Fitting a helical minibinder to a tryptophanyl-tRNA synthetase

Let us begin with an arginine, a positive charge set among phenylalanines on a surface of beta strands. It belongs to our target, the tryptophanyl-tRNA synthetase from Ignavibacteriota. Every structure and binding outcome here was predicted by computation, and none was measured in an assay.

The target sequence was: MPYPKYEIFKDKSGKFRFRLFAGNAQIILQSQGYNSKEACMKGIQSVKKNAGNKERFVVEQAKNKKYYFNLVAGNKEVVGTSQMYASRDTLRKGVASVMRNAKSQVE

The starting binder, 92 residues long, was: MTRRERIRRLYEDFQTEFIYMERDFGLDDPAIEDFFALYEAGRFDRAALRRAARILRKIARRALRGDMSRRERLYAYREILDYARRFRRLAR

Predicted starting complex, target first:
């Protein structure tokens, strides 16, 4: 399947995770571990539901002074975490990329 | 899965892990940009894979001296070195 897309994969502990790829194959959002594929699919639906709302993108600064964002649901639970960005400007482009690509199909 | 697909997957899996190490441990190494430039260029020949492995070994060794807890430094070292070995194996 071409990019952009969601991909579900198993991590080393056997949990299910998703990651969202932009058209350039960069990972723009990735999830926590879920105990089932069904729970992971619900996580993807939560991204689709919440990514249209800029207020659900919570900006953080990591210990290394780079920026990242979390996409949160209405109950404030983190649905996904972005890659690191060197500046707030590049982070804003990353937010826009998640907003554009949230409708992508799951591989 | 084709060889090209296996290589692409390895880069993507590493990116997933490296994002968490950056966020949770504060890992920071500018050589990571050179590593991902190889992925973005799409050149998966043996020389490129060997260079990817060399970059990761360097990052792993520097992580042992990083501004992180001892547990975090050892985790990052072992994890990144495991990926470096996997890139080297694909270069054969």
């Amino acid at each position: 399947m071409p990019y952009p897309k969601y991909e579900i994969f198993k991590d080393k502990s056997g949990k299910f995770r998703f990651r969202l790829f932009a058209g350039n194959a960069q990972i723009i959002l990735q999830s926590q571990g879920y105990n089932s594929k069904e729970a992971c699919m619900k996580g993807i639906q939560s991204v689709k539901k919440n990514a249209g709302n800029k207020e659900r993108f919570v900006v953080e600064q990591a210990k290394n002074k780079k920026y990242y964002f979390n996409l949160v649901a209405g109950n404030k639970e983190v649905v996904g975490t972005s890659q690191m960005y060197a500046s707030r400007d590049t982070l804003r482009k990353g937010v826009a990329s998640v907003m554009r690509n949230a409708k992508s199909q799951v591989e | 899965m084709t060889r090209r697909e296996r290589i692409r997957r390895l880069y993507e899996d590493f990116q997933t892990e490296f994002i968490y190490m950056e966020r949770d441990f504060g890992l920071d190494d500018p050589a990571i940009e050179d590593f991902f430039a190889l992925y973005e260029a799409g050149r998966f020949d043996r020389a490129a894979l060997r260079r990817a492995a060399r970059i990761l070994r360097k990052i792993a060794r520097r992580a042992l001296r990083g501004d992180m807890s001892r547990r975090e430094r050892l985790y990052a070292y072992r994890e990144i070195l495991d990926y470096a070995r996997r890139f080297r194996r694909l270069a054969r």

That arginine was target Arg19. The binder laid its first helix across the strands, with Glu12, Asp13 and Thr16 around the arginine and, farther along, Arg23 against target Tyr68, Thr81 and Met84. Each round made replacements in the current lead, the best design so far, and was judged against it.

Round 1 paired p.Glu22Ile in the first helix with p.Glu72Pro in the fourth, and was predicted to destabilize the complex greatly. Isoleucine rested against target Asn64 and Met84 but could not keep glutamate's salt bridge to Lys66. Position 72 had only grazed the target, though proline can disrupt a helix, so either replacement could have been responsible.

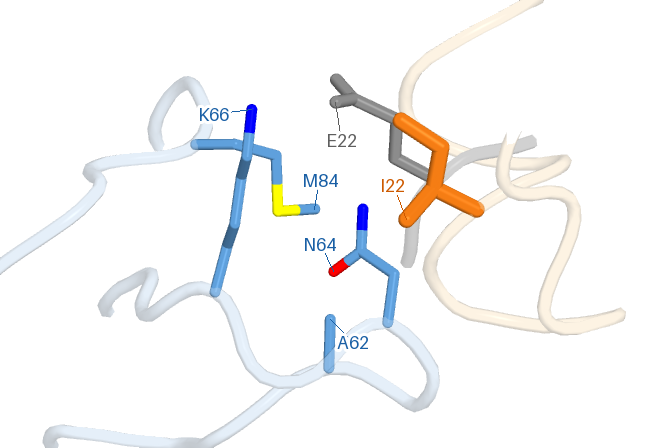
The p.Glu22Ile replacement, with the old side chain gray, the new one orange, and target Ala62, Asn64, Lys66 and Met84 blue. These views use one predicted model apiece and draw its polar contacts as dashes; only those that persist from model to model count as bonds in the text.

In round 2, p.Ile19Asn and p.Arg23Phe, both in the first helix, were predicted to destabilize the complex severely. Ile19 had leaned on target Gln30 and Gln83, and Arg23 had hydrogen-bonded to target Thr81. The variant could not be placed reliably, leaving its contacts unknown.

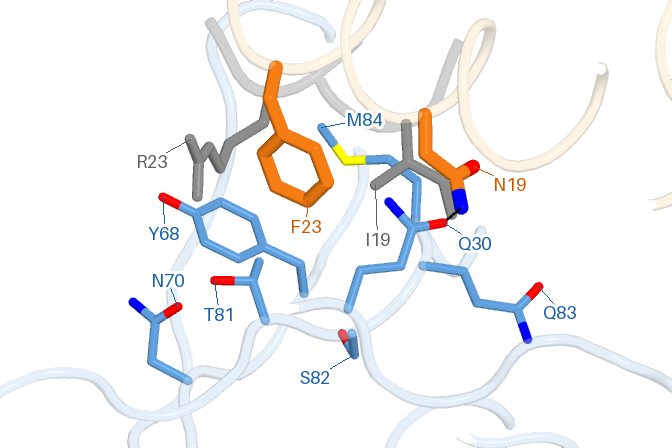
Replacements p.Ile19Asn and p.Arg23Phe near target Gln30, Tyr68, Thr81, Gln83 and Met84.

Round 3 brought p.Thr16Ser and p.Tyr20Glu, which were predicted to stabilize the complex. Serine kept threonine's hydrogen bond to target Arg19 and added a side-chain bond to Gln30. A helical turn away, glutamate formed a salt bridge with target Arg17, where tyrosine had offered a hydrogen bond. Better polar matching plausibly helped, although neither replacement was tested alone. Both were carried forward.

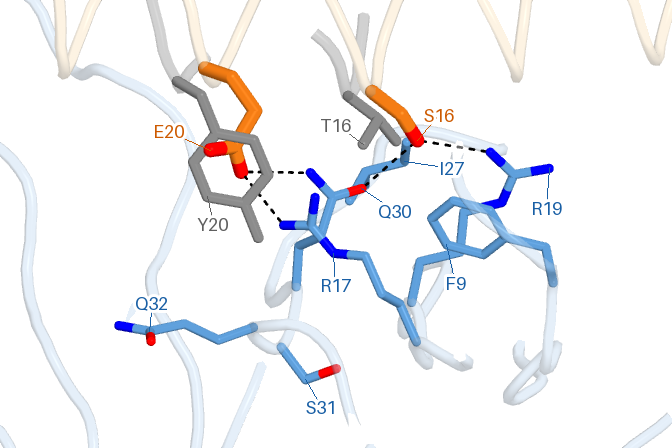
Replacements p.Thr16Ser and p.Tyr20Glu with target Phe9, Arg17, Arg19 and Gln30.

For round 4, p.Ser16Asn with p.Arg23Ser was predicted to destabilize the complex greatly. Ser16 had linked target Arg19 and Gln30, while Arg23 had reached the patch around target Tyr68. Serine may have been too short for that reach, but no trustworthy arrangement emerged to show it.

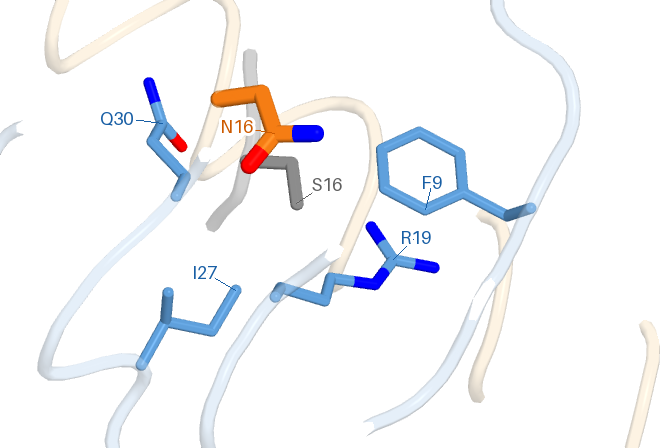
The p.Ser16Asn replacement among target Phe9, Arg19, Ile27 and Gln30.

Round 5 tried p.Glu12Ala alone, and it was predicted to stabilize the complex. Glutamate had hydrogen-bonded to target Tyr3, but had also held its negative charge near target Glu7. Alanine shed both interactions, still touched target Phe21, and bonded through its backbone to Arg19. Relieving repulsion with a compact side chain probably outweighed the lost bond. Ala12 joined the current lead.

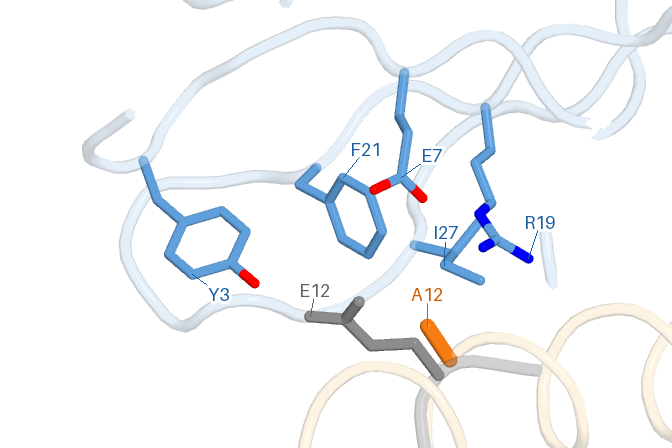
The p.Glu12Ala replacement beside target Tyr3, Glu7, Arg19 and Phe21.

Next, p.Ala12Tyr and p.Gln15Phe were predicted in round 6 to destabilize the complex sharply. Tyrosine contacted target Tyr3, Arg19 and Phe21, while phenylalanine stayed against Ile27 without glutamine's hydrogen bonds to Gln26 and the Ile27 backbone. Binder Arg9 also lost its salt bridge to target Glu7, suggesting that the rings disturbed the helix's seating.

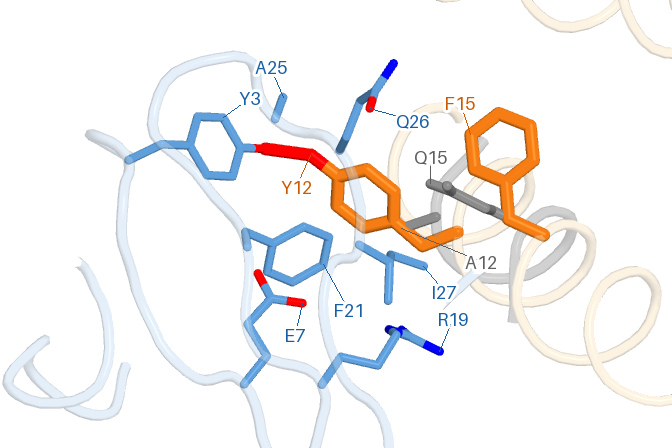
Replacements p.Ala12Tyr and p.Gln15Phe with target Tyr3, Arg19, Phe21, Gln26 and Ile27.

Round 7, p.Glu17Ser, left predicted stability about the same. This first-helix glutamate had only brushed target Lys12, and serine found no lasting partner, so there was apparently little to lose. The current lead was retained.

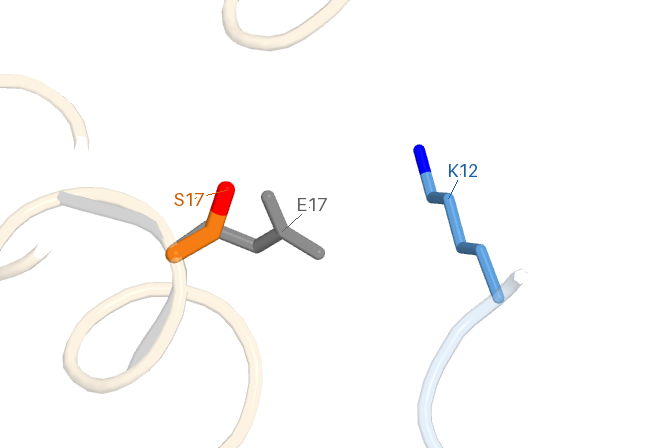
The p.Glu17Ser replacement near target Lys12.

With p.Asp67Gly, round 8 was predicted to leave the complex essentially unchanged. Neither residue at this loop position engaged the target consistently, and the glycine was not kept.

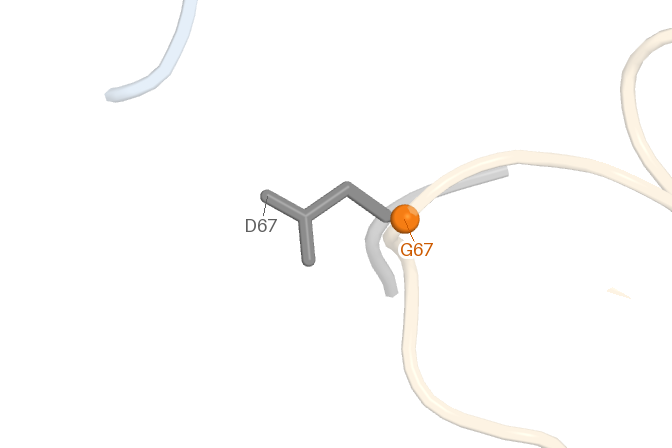
The p.Asp67Gly replacement, with no target residue near enough to draw.

Round 9 made p.Arg23Lys, predicted neither to stabilize nor to destabilize the complex appreciably. Lysine lay against target Tyr68, Thr81 and Met84 as arginine had, presumably because both offer a long hydrocarbon stem with a positive tip. Arginine stayed.

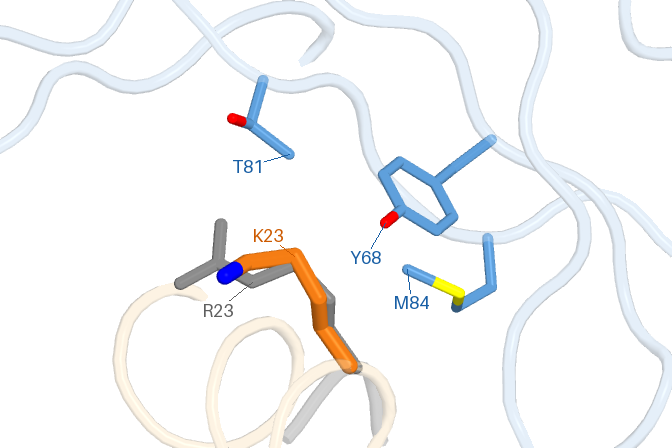
The p.Arg23Lys replacement beside target Tyr68, Thr81 and Met84.

Together, p.Ser16Phe and p.Ile19Ser in round 10 were predicted to destabilize the complex. Phenylalanine pressed on target Arg17 and Gln30 but had no hydroxyl for hydrogen bonding, and binder Glu20 lost its salt bridge to that arginine. Position 19 traded target Ile27 and Gln83 for Met84. The ring may have intruded on a polar network.

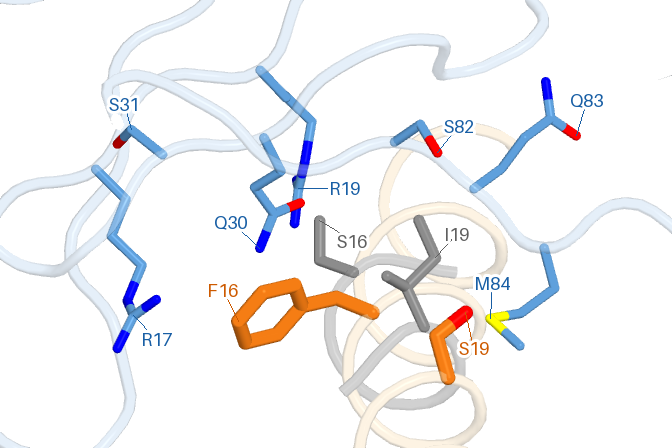
Replacements p.Ser16Phe and p.Ile19Ser with target Arg17, Arg19, Gln30, Gln83 and Met84.

Round 11 combined p.Arg8Gln and p.Glu79Thr, with no real change in predicted stability. Position 8 skimmed target Tyr3 either way. In the fourth helix, threonine hydrogen-bonded to target Lys12 in place of a salt bridge, hinting that this charge was dispensable. Neither was adopted.

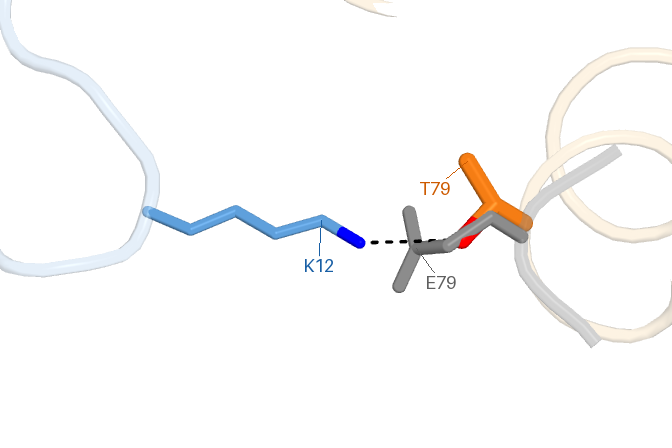
The p.Glu79Thr replacement next to target Lys12.

In round 12, p.Ala12Val and p.Ser16Ile were predicted to destabilize the complex greatly. Both new side chains touched target Arg19 and Ile27, but serine's hydrogen bonds disappeared, as did the bridge from binder Arg9 to target Glu7. Branched hydrophobic bulk seemed a poor exchange for those polar contacts.

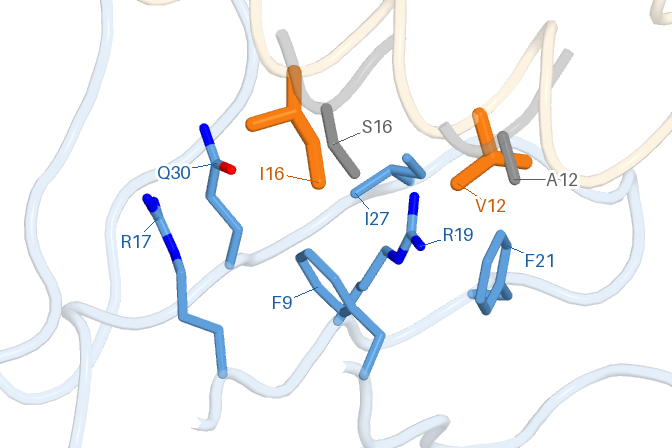
Replacements p.Ala12Val and p.Ser16Ile among target Phe9, Arg19, Phe21, Ile27 and Gln30.

Round 13 introduced p.Ile19Gln and p.Arg23His, a pair predicted to destabilize the complex. Glutamine remained against target Gln83 and swapped packing on Ile27 for a hydrogen bond to its backbone. Histidine kept arginine's partners and bonded to the backbone of target Ser82. These contacts did not readily explain the decline.

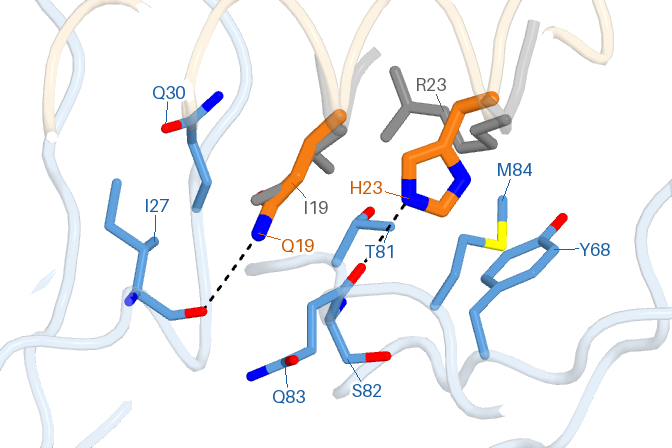
Replacements p.Ile19Gln and p.Arg23His with target Ile27, Tyr68, Ser82, Gln83 and Met84.

The replacements of round 14, p.Asp13Leu and p.Arg23Met, were predicted to destabilize the complex severely. Leucine removed the charge that had paired with target Arg19, and methionine removed the one beside target Tyr68. Either might have mattered, but the binder's placement was too uncertain to interpret.

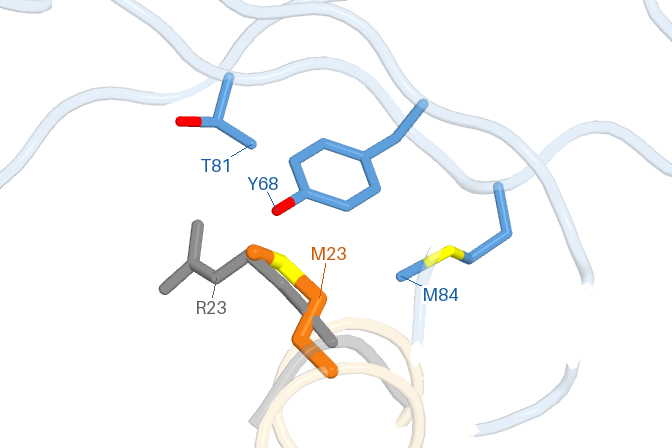
The p.Arg23Met replacement near target Tyr68, Thr81 and Met84.

Round 15 joined p.Ala12Tyr to p.Ile19Ser and was predicted to destabilize the complex by a wide margin. Tyrosine sat against target Ala25 and Gln26 instead of alanine's partners, Arg19 and Phe21. The new serine gave up target Ile27 and bonded to the Met84 backbone. Binder Ser16 lost its bond to target Arg19, consistent with a displaced helix.

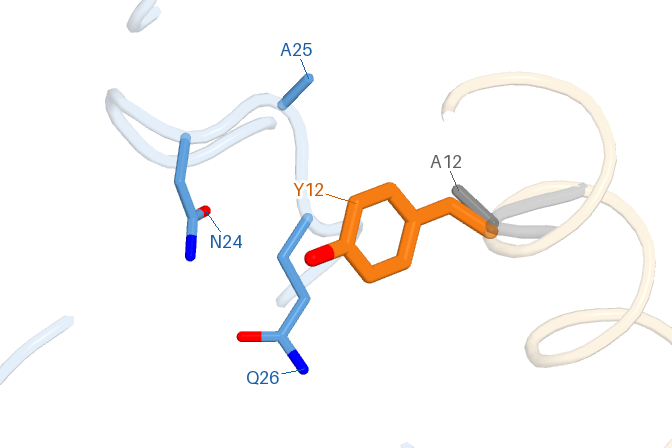
The p.Ala12Tyr replacement, with the old binder overlaid on the new pose, near target Asn24, Ala25 and Gln26.

In round 16, p.Ala12Met with p.Asp28Trp was predicted to destabilize the complex. Methionine reached target Phe21 and Ile27, but the backbone bond to Arg19 vanished. In the loop after the first helix, tryptophan lay on target Lys66 without aspartate's salt bridge. Crowding, lost charge pairing or both could have contributed.

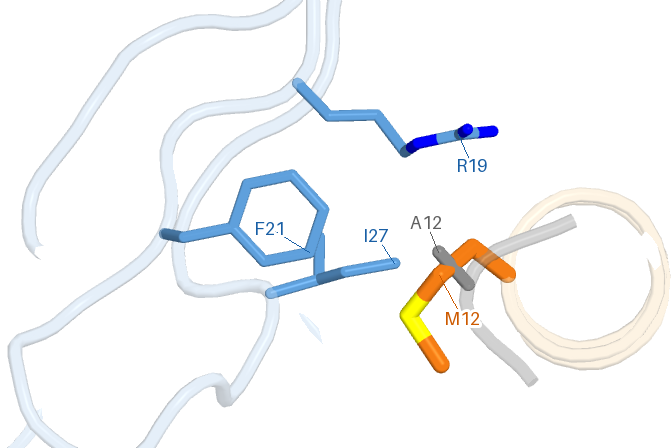
The p.Ala12Met replacement beside target Arg19, Phe21 and Ile27.

Round 17 paired p.Gln15Leu with p.Glu22Gln and was predicted to stabilize the complex. Leucine gave up the hydrogen bonds to target Gln26 and Ile27 and only grazed the latter. Gln22 stayed on target Met84 without the salt bridge to Lys66. Elsewhere, binder Arg8 gained a bridge to target Glu7 and binder Arg9 no longer sat close to target Arg19, though other like charges drew together. The contacts offered no clear explanation, and both replacements were kept.

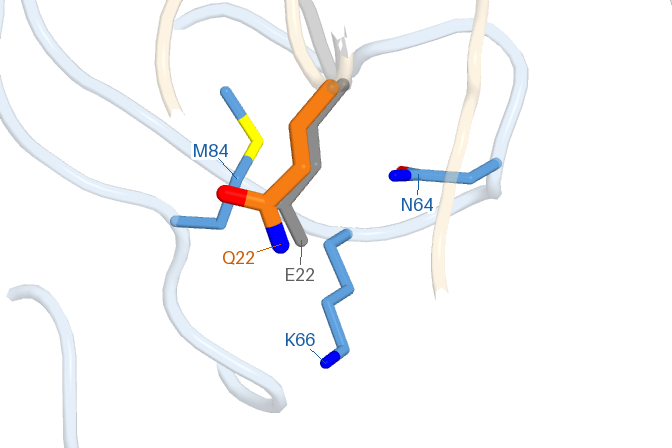
The p.Glu22Gln replacement with target Asn64, Lys66 and Met84.

That design was the best overall. Together, p.Glu12Ala, p.Gln15Leu, p.Thr16Ser, p.Tyr20Glu and p.Glu22Gln were predicted to stabilize the complex greatly relative to the start.

Its sequence was: MTRRERIRRLYADFLSEFIEMQRDFGLDDPAIEDFFALYEAGRFDRAALRRAARILRKIARRALRGDMSRRERLYAYREILDYARRFRRLAR

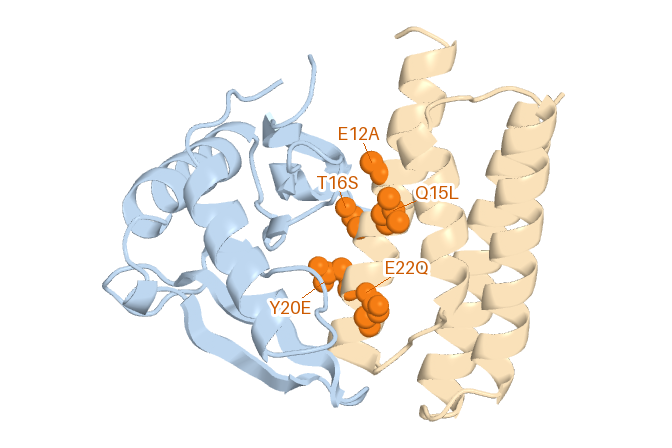
The whole final complex, with the target pale blue, the binder pale orange, and side chains that differ from the start as orange spheres.

So what did this target want? The predictions favored an interface carried by the first helix, with small residues facing target Arg19: alanine at binder position 12 and a hydrogen-bonding serine at 16. They favored acids at 13 and 20, opposite target Arg19 and Arg17, isoleucine at 19 against target Ile27 and Gln83, and arginine or lysine at 23 across target Tyr68, Thr81 and Met84. Leucine at 15 and glutamine at 22 were favored as a pair, with binder Asp28 still bridging to target Lys66.

The predictions argued against an acid at 12, bulk at 12 or 16, polar substitutes at 19, and shorter, uncharged residues at 23. Of those warnings, only the first rested on a lone replacement; the others were inferred from pairs.